The target is an FHA domain-containing protein from Microcoleaceae.

Target sequence: MSSGFGSDPIFQARLTPDNAKLLVRNSSSANQKFPLSQIRAIIGRSDAPMSIADIDLTECKIDNKSAISRRHAVIEWVEGKLQIIDLDSTNGTFVNGKQLLTTAPRQPSSPEILKSGDIIKLGNIELEVIADG

Starting minibinder: QASAEKYYELRQLYREAQDLYREYRYAINNDGGGNADAKRYAETAYYYYQYLYRRYLALKKELQ

Here is the predicted structure of the unmutated complex.
């Protein structure tokens, strides 16, 4: 057995809306989990009354500061695949260190397909995609 | 079954796009102060509306 194939299918369980979650890896809210059961969810920070984030990271602070935009990113299910799009956030969205880029200001980024184990960074907050069912 | 899921998504895309467009219209009609953050917020809603609407049209064409 080659060591390069240590990740069997059981370690990379298929993501479904029933088992997919975002696990907060850092900040004051480390270990919090957000279900990904909605077809489409806005990730962001609440600024009452102006913002309605489905996945609300307002309490995820490092050094009592938040680097999350009110409408930072959207995470969604498209044809059974989980994807994320940056909504021209101030501090960016990264997947495994790769920044999601737009071709013009204010434009959403191209979608990035997510897999179990991927690390999403929104500003300074890190979230792990997990299958936790 | 797969078609039923796609028709449901089609309706969701349309509804969410319309909600974003109303949000944009409200923001531009009620931002008389020229606040840069409010303008950026309104503009991102508009462009996300366009993204969802393009997806709606593409899915609608697929389902013909």
């Amino acid at each position: 057995m080659s060591s390069g194939f240590g990740s069997d299918p059981i370690f990379q369980a298929r993501l479904t809306p029933d088992n997919a979650k975002l696990l907060v890896r850092n900040s004051s809210s480390a270990n919090q989990k957000f279900p990904l059961s909605q077809i489409r969810a806005i990730i962001g920070r609440s600024d009452a009354p102006m913002s309605i984030a489905d996945i609300d990271l307002t309490e995820c602070k490092i050094d009592n500061k938040s680097a999350i935009s009110r409408r930072h990113a959207v995470i969604e299910w498209v044809e059974g695949k989980l994807q994320i799009i940056d909504l021209d956030s101030t501090n960016g969205t990264f997947v495994n260190g790769k920044q999601l880029l737009t071709t013009a200001p204010r434009q959403p980024s191209s979608p990035e397909i997510l897999k179990s184990g991927d690390i999403i960074k929104l500003g300074n907050i890190e979230l792990e995609v997990i299958a936790d069912g | 079954q797969a078609s039923a899921e796609k028709y449901y998504e089609l309706r969701q895309l349309y509804r969410e796009a319309q909600d974003l467009y109303r949000e944009y219209r409200y923001a531009i009609n009620n931002d008389g102060g020229g606040n840069a953050d409010a303008k950026r917020y309104a503009e991102t809603a508009y462009y996300y509306y366009q993204y969802l609407y393009r997806r709606y049209l593409a899915l609608k064409k697929e389902l013909q």

All structures and binding effects here are computational predictions, with no experimental measurements behind them.

Problem: Binder R55, on helix 2, forms a salt bridge with target E76 but lies near the positive target R40. What does R55->M do?

Solution: Predicted binding is reduced, and the mutant has no reliable docked structure. Losing the salt bridge probably costs more than removing the repulsion saves.

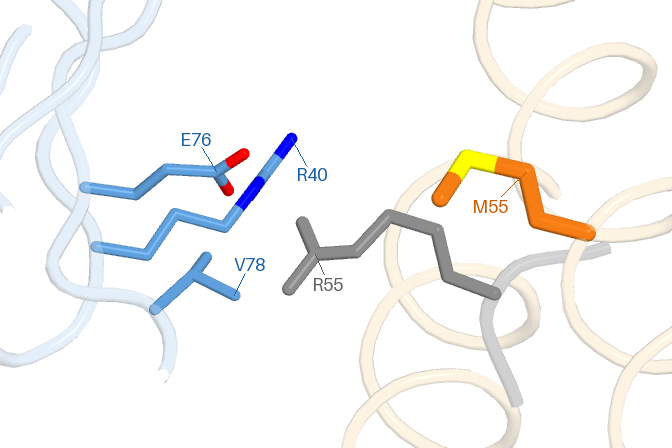
R55->M near target R40, E76 and V78, with the old side chain gray, the new one orange and the target blue. Each close-up shows one of several predicted models, with close polar atoms joined by dashes; the text follows the consensus of the predictions, so the two can differ.

Problem: Binder Y8 touches target I39, Y47 rests on target R106 and Q107, Y51 hydrogen-bonds to target E76, and L52 grazes target R40. How does Y8->F/Y47->W/Y51->E/L52->F fare?

Solution: It is expected to reduce affinity, and its placement is uncertain. A glutamate beside the acidic target E76 is one plausible cause.

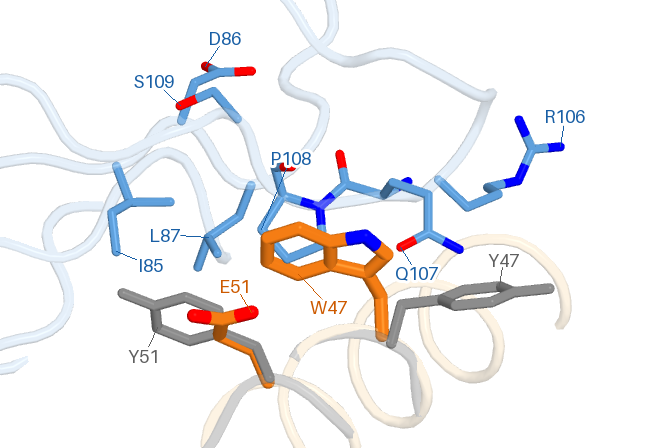
Y47->W/Y51->E overlaid on the earlier pose, near target I85, L87 and R106.

Problem: Binder Q12 brushes target R40, while R55 pairs with target E76. What about Q12->Y/R55->N?

Solution: The pair is predicted to impair binding, with no dependable pose. Like methionine, asparagine lacks the charge that likely holds target E76.

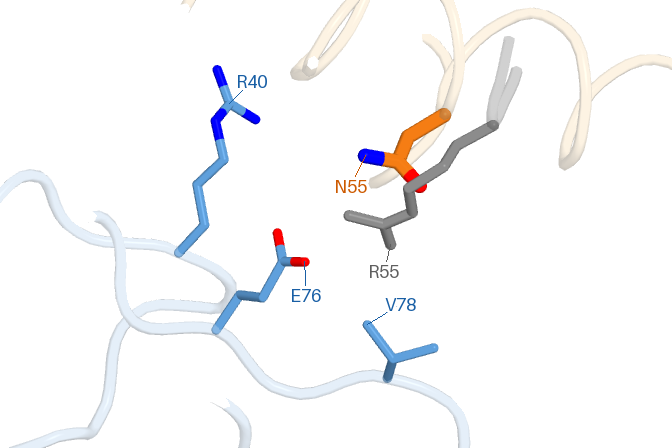
R55->N beside target R40, E76 and V78.

Problem: Binder Y48, on helix 2, lies against the hydrophobic target residues I42, V74 and L87. What follows from Y48->L?

Solution: Predicted binding is greatly improved, and this becomes the working design. Leucine keeps target V74 and L87, while binder T44 gains packing on target R71. A compact, nonpolar side chain probably fits this patch better than a bulky phenol.

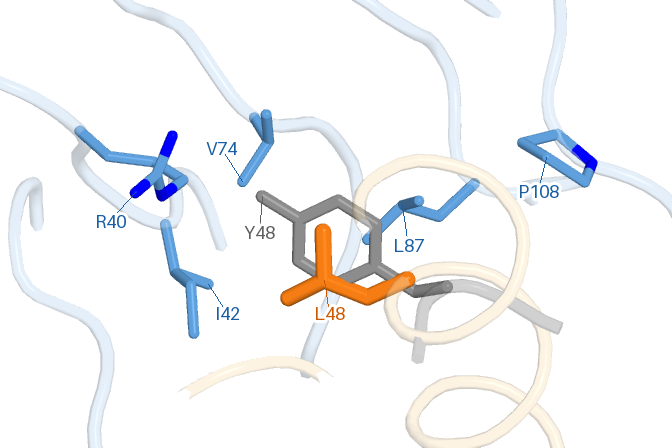
Y48->L among target I42, V74 and L87.

Problem: Binder E16, E23 and E43 form salt bridges with target R40, R71 and R106, respectively, and L48 covers target V74 and L87. What does E16->D/E23->N/E43->A/L48->K bring?

Solution: Expected affinity drops sharply, and no clear pose emerges. Removing acidic partners for the arginines and putting lysine on a hydrophobic patch could both contribute.

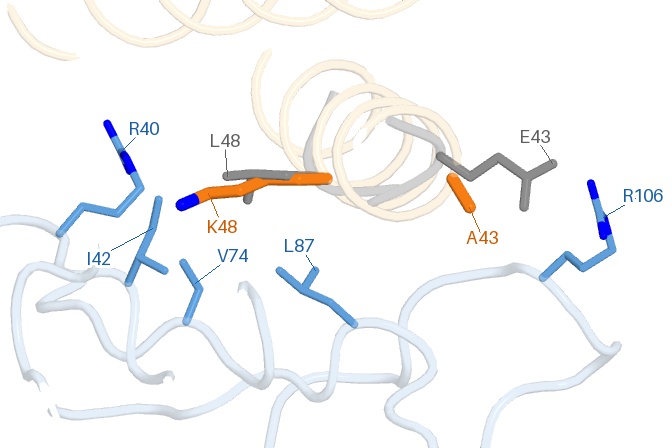
L48->K/E43->A overlaid on the earlier pose, near target V74, L87 and R106.

Problem: Binder Y51 packs against target I85 and hydrogen-bonds to target E76 and Q83. What is the effect of Y51->F?

Solution: It is predicted to impair binding severely, leaving the docking unresolved. Only the hydroxyl is removed, so its hydrogen bonds appear central.

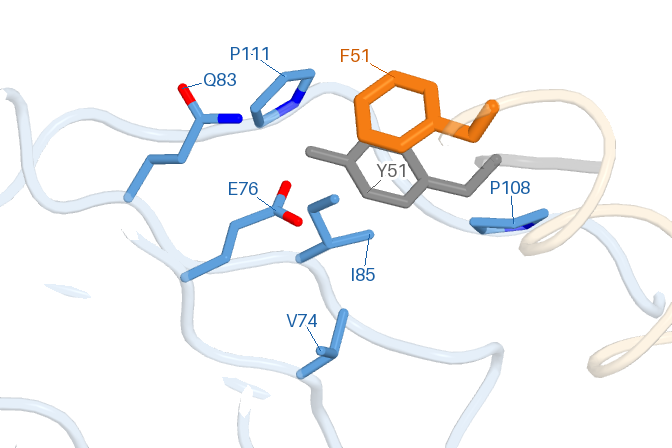
Y51->F near target E76, Q83 and I85.

Problem: Binder T44 hydrogen-bonds to target R71, as Y51 does to target E76 and Q83. How does T44->N/Y51->F do?

Solution: Predicted binding is much reduced, without a trustworthy pose. The missing hydroxyl could explain this alone, so we learn little about asparagine.

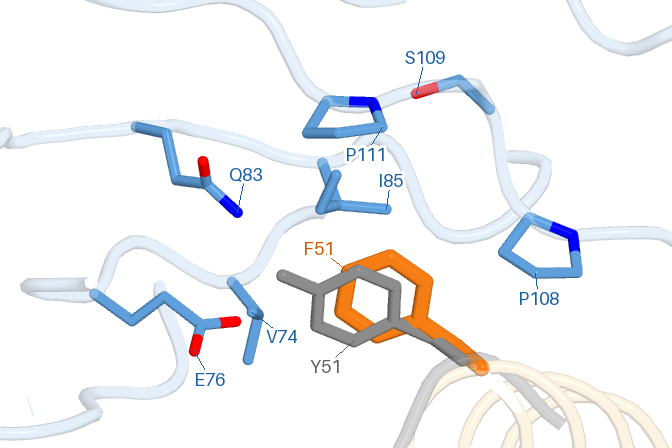
Y51->F overlaid on the earlier pose, near target E76, Q83 and I85.

Problem: Binder Y47 leans on target loop residues L87, D88, R106 and P108, while Q50 only skims the last two. What happens with Y47->A/Q50->V?

Solution: The pair is expected to enhance affinity and joins the working design. Binder A47 makes a backbone-to-backbone hydrogen bond with target R106, and V50 packs on target P108. Alanine may let the loop approach while valine supplies a nonpolar surface, though neither swap is tested alone.

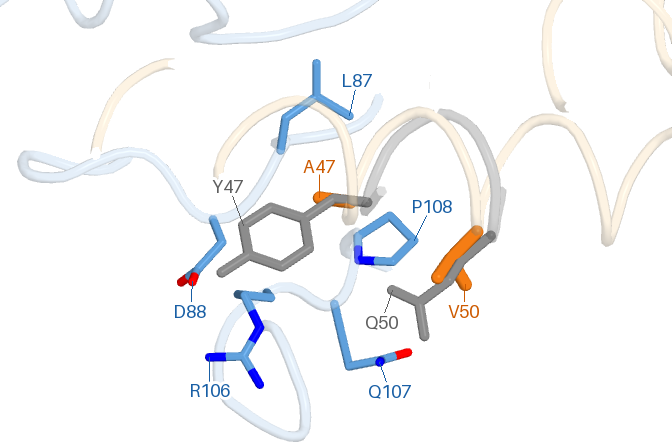
Y47->A/Q50->V beside target L87, R106 and P108.

Problem: Binder A45 is at the fringe of target R71, and Y51 still bonds to target E76 and Q83. Where does A45->H/Y51->F lead?

Solution: To far weaker predicted binding and an uncertain pose. The lost hydroxyl is again the likely cause, obscuring any effect of histidine.

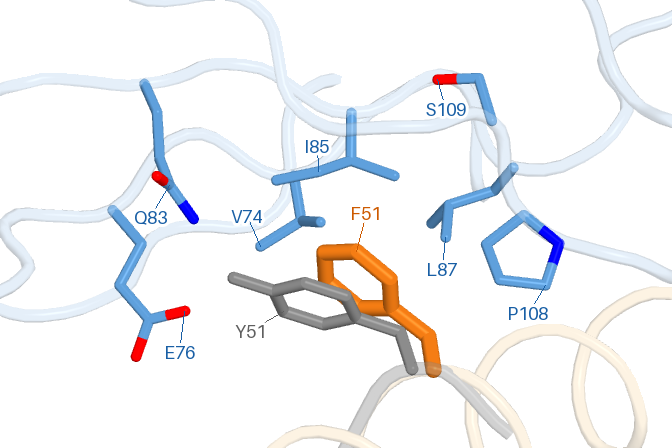
Y51->F overlaid on the earlier pose, near target V74, E76 and Q83.

Problem: Around target R40, binder L13 makes glancing contact, E16 forms a salt bridge and L52 packs; binder E62 sits near the like-charged target E79. What of L13->H/E16->D/L52->M/E62->L?

Solution: The mutant is expected to reduce affinity greatly and cannot be placed reliably. Disturbing the neighbors of target R40 may be responsible, but no single swap can be blamed.

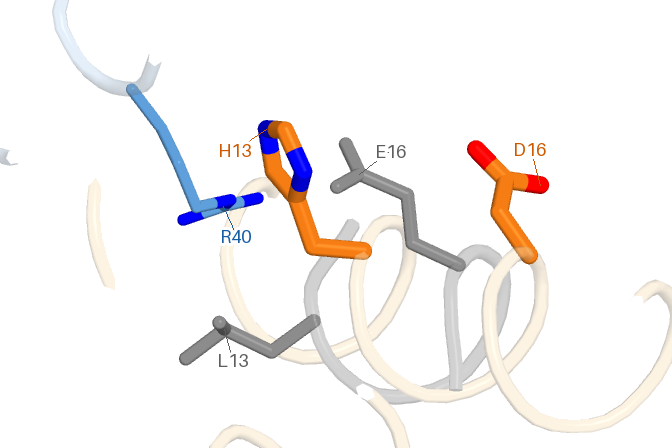
L13->H/E16->D overlaid on the earlier pose, beside target R40.

Problem: Binder L20 grazes target R71, L48 covers the hydrophobic patch, R54 hydrogen-bonds to target Q107, and R55 pairs with target E76. How does L20->A/L48->F/R54->P/R55->Q perform?

Solution: Predicted binding is strongly reduced. Binder F48 keeps the patch and reaches target R71, but the bonds to target Q107 and E76 from positions 54 and 55 disappear. Those losses probably hurt, and proline may also distort helix 2.

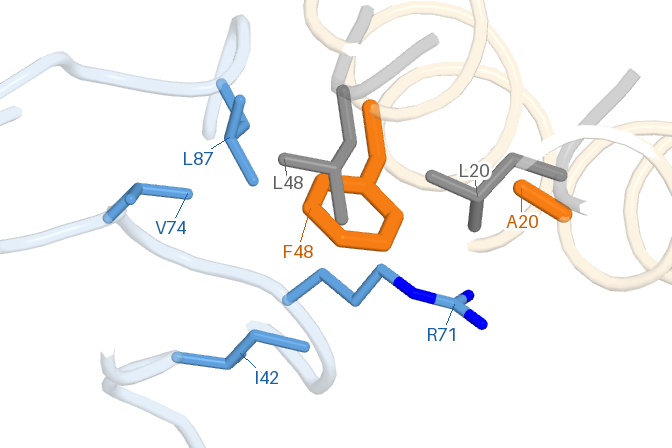
L48->F/L20->A near target I42, R71, V74 and L87.

Problem: Binder E43 now makes only marginal contact with target R106, while R55 engages target E76 and V78. What does E43->Y/R55->I yield?

Solution: A large loss of expected affinity, with no settled pose. Isoleucine cannot form the salt bridge, which fits the other losses at position 55, though tyrosine may contribute.

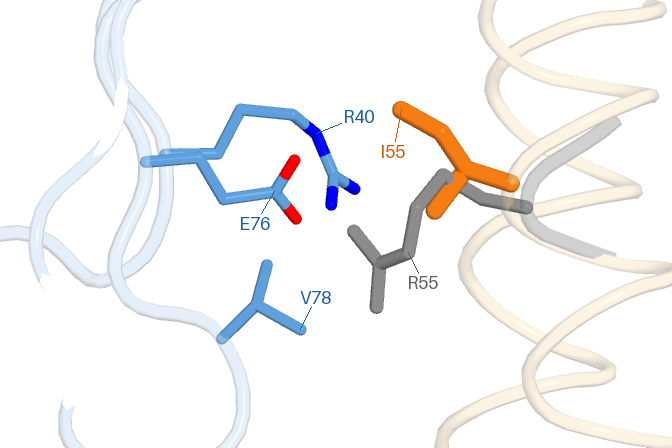
R55->I overlaid on the earlier pose, near target R40, E76 and V78.

Problem: Binder E16 pairs with target R40, A38 touches target M50, Y46 rests on target R106, and E62 is near target E79. What comes of E16->Q/A38->G/Y46->I/E62->F?

Solution: These swaps are predicted to impair binding badly, and the docking is unclear. A lost salt bridge, a lost aromatic ring and a helix-loosening glycine are all candidates.

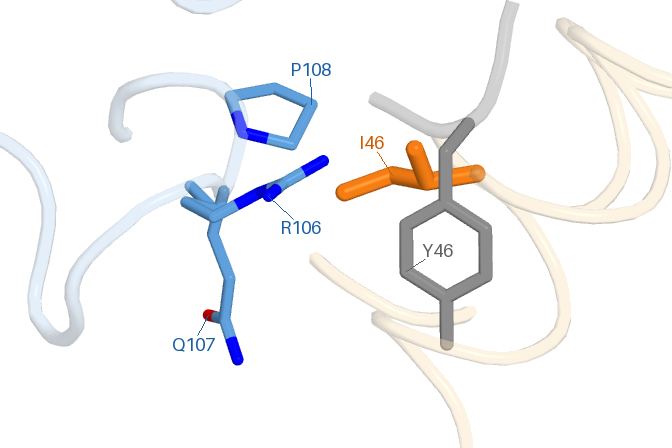
Y46->I beside target R106, Q107 and P108.

Problem: Binder E9 is near the acidic target E76, Y41 lies across target M50, S51, R70 and R71, E43 skims target R106, and T44 bonds to target R71. What results from E9->D/Y41->D/E43->R/T44->N?

Solution: Predicted binding is improved, and the working design takes all four swaps. Binder D9 and D41 form salt bridges with target R40 and R70, respectively. Binder R43 pairs with target D88 and hydrogen-bonds to target T90, while N44 bonds to the backbone of target L87 and D88. Better matching of charges and polar groups seems to outweigh the salt bridges that binder E16 and D37 lose, but the credit belongs to the set.

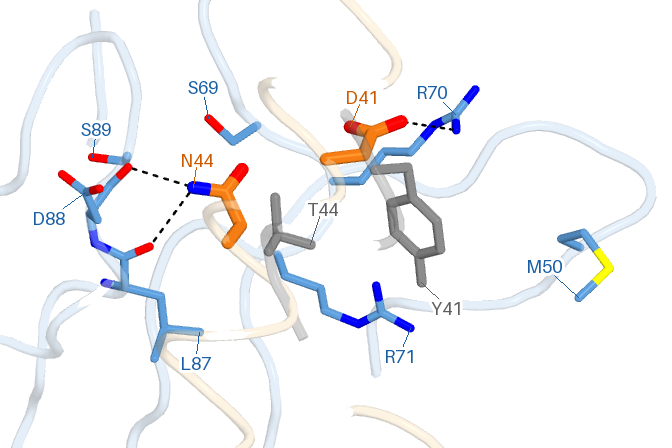
Y41->D/T44->N near target R70, R71, L87 and D88.

Problem: Binder Y46 packs against target R106. What does Y46->A change?

Solution: It is expected to reduce affinity. Alanine still touches target R106, but the backbone hydrogen bond between that residue and binder A47 disappears. The ring may help hold the target loop in position.

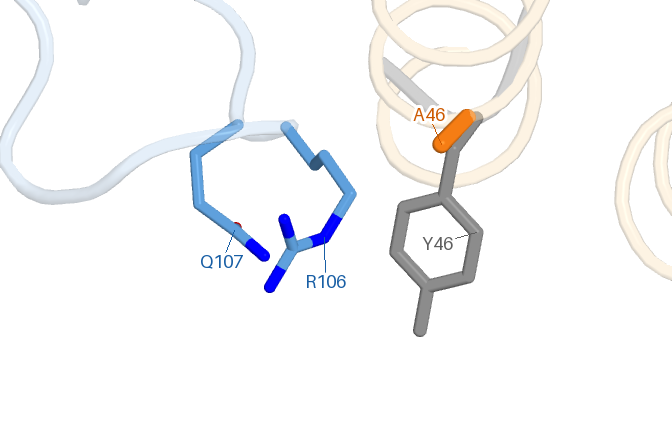
Y46->A beside target R106 and Q107.

Problem: Binder L13 and L52 pack on target R40, D41 pairs with target R70, and L48 covers target I42, V74 and L87. How does L13->E/D41->W/L48->E/L52->E turn out?

Solution: Predicted binding is reduced by a wide margin, with no credible pose. Burying glutamate on the hydrophobic patch and giving up the salt bridge to target R70 are both likely costs.

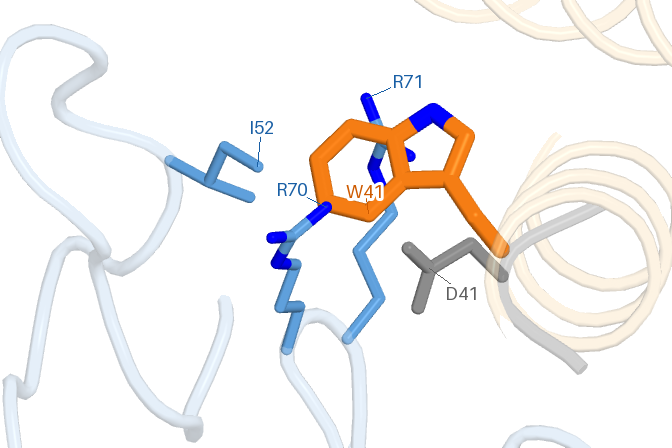
D41->W overlaid on the earlier pose, near target I52, R70 and R71.

Problem: Binder D9 and L13 engage target R40, Y24 hydrogen-bonds to target R106, and L48 sits on the hydrophobic patch. What does D9->W/L13->I/Y24->V/L48->M do?

Solution: The mutant is predicted to impair binding. Binder M48 keeps the patch and extends to target R40 and R71, but the three new helix 1 residues make no lasting target contact. Their lost interactions probably outweigh any gain from methionine.

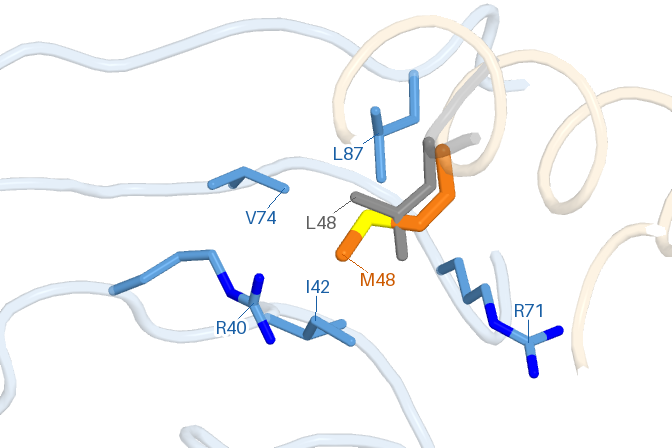
L48->M among target R40, I42, R71, V74 and L87.

The best design overall carries E9->D/Y41->D/E43->R/T44->N/Y47->A/Y48->L/Q50->V. It has a confidently modelled interface and far better predicted binding than the start.

Final sequence: QASAEKYYDLRQLYREAQDLYREYRYAINNDGGGNADAKRDARNAYALYVYLYRRYLALKKELQ

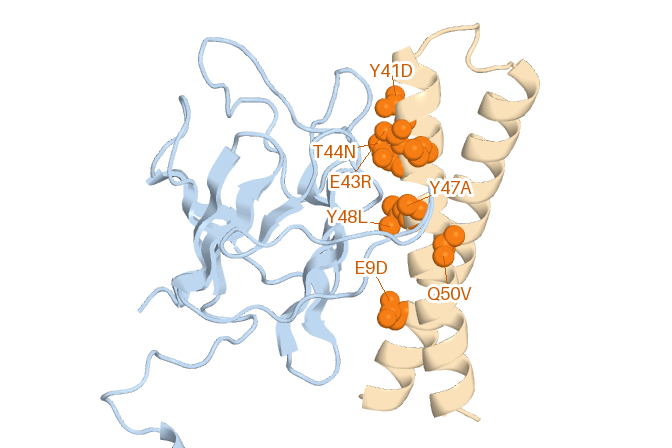
The final complex, with the target pale blue, the binder pale orange and side chains that differ from the start as orange spheres.

The predictions favor a binder whose helix 2 carries most of the interface. The clearest evidence comes from single swaps: leucine at binder position 48 for target I42, V74 and L87, tyrosine at 51 and arginine at 55 for target E76, and tyrosine at 46 for target R106.

Grouped swaps add support for a small residue at binder position 47 and valine at 50 against the target's R106 to P108 loop. They also favor aspartates at binder positions 9 and 41 for target R40 and R70, with arginine at 43 and asparagine at 44 for the loop around target D88.

The predictions argue against removing the hydroxyl at binder position 51, the charge at 55 or the ring at 46. Tyrosine at 48 is disfavored too, as are, on weaker evidence from combined swaps, charged residues there and proline within helix 2.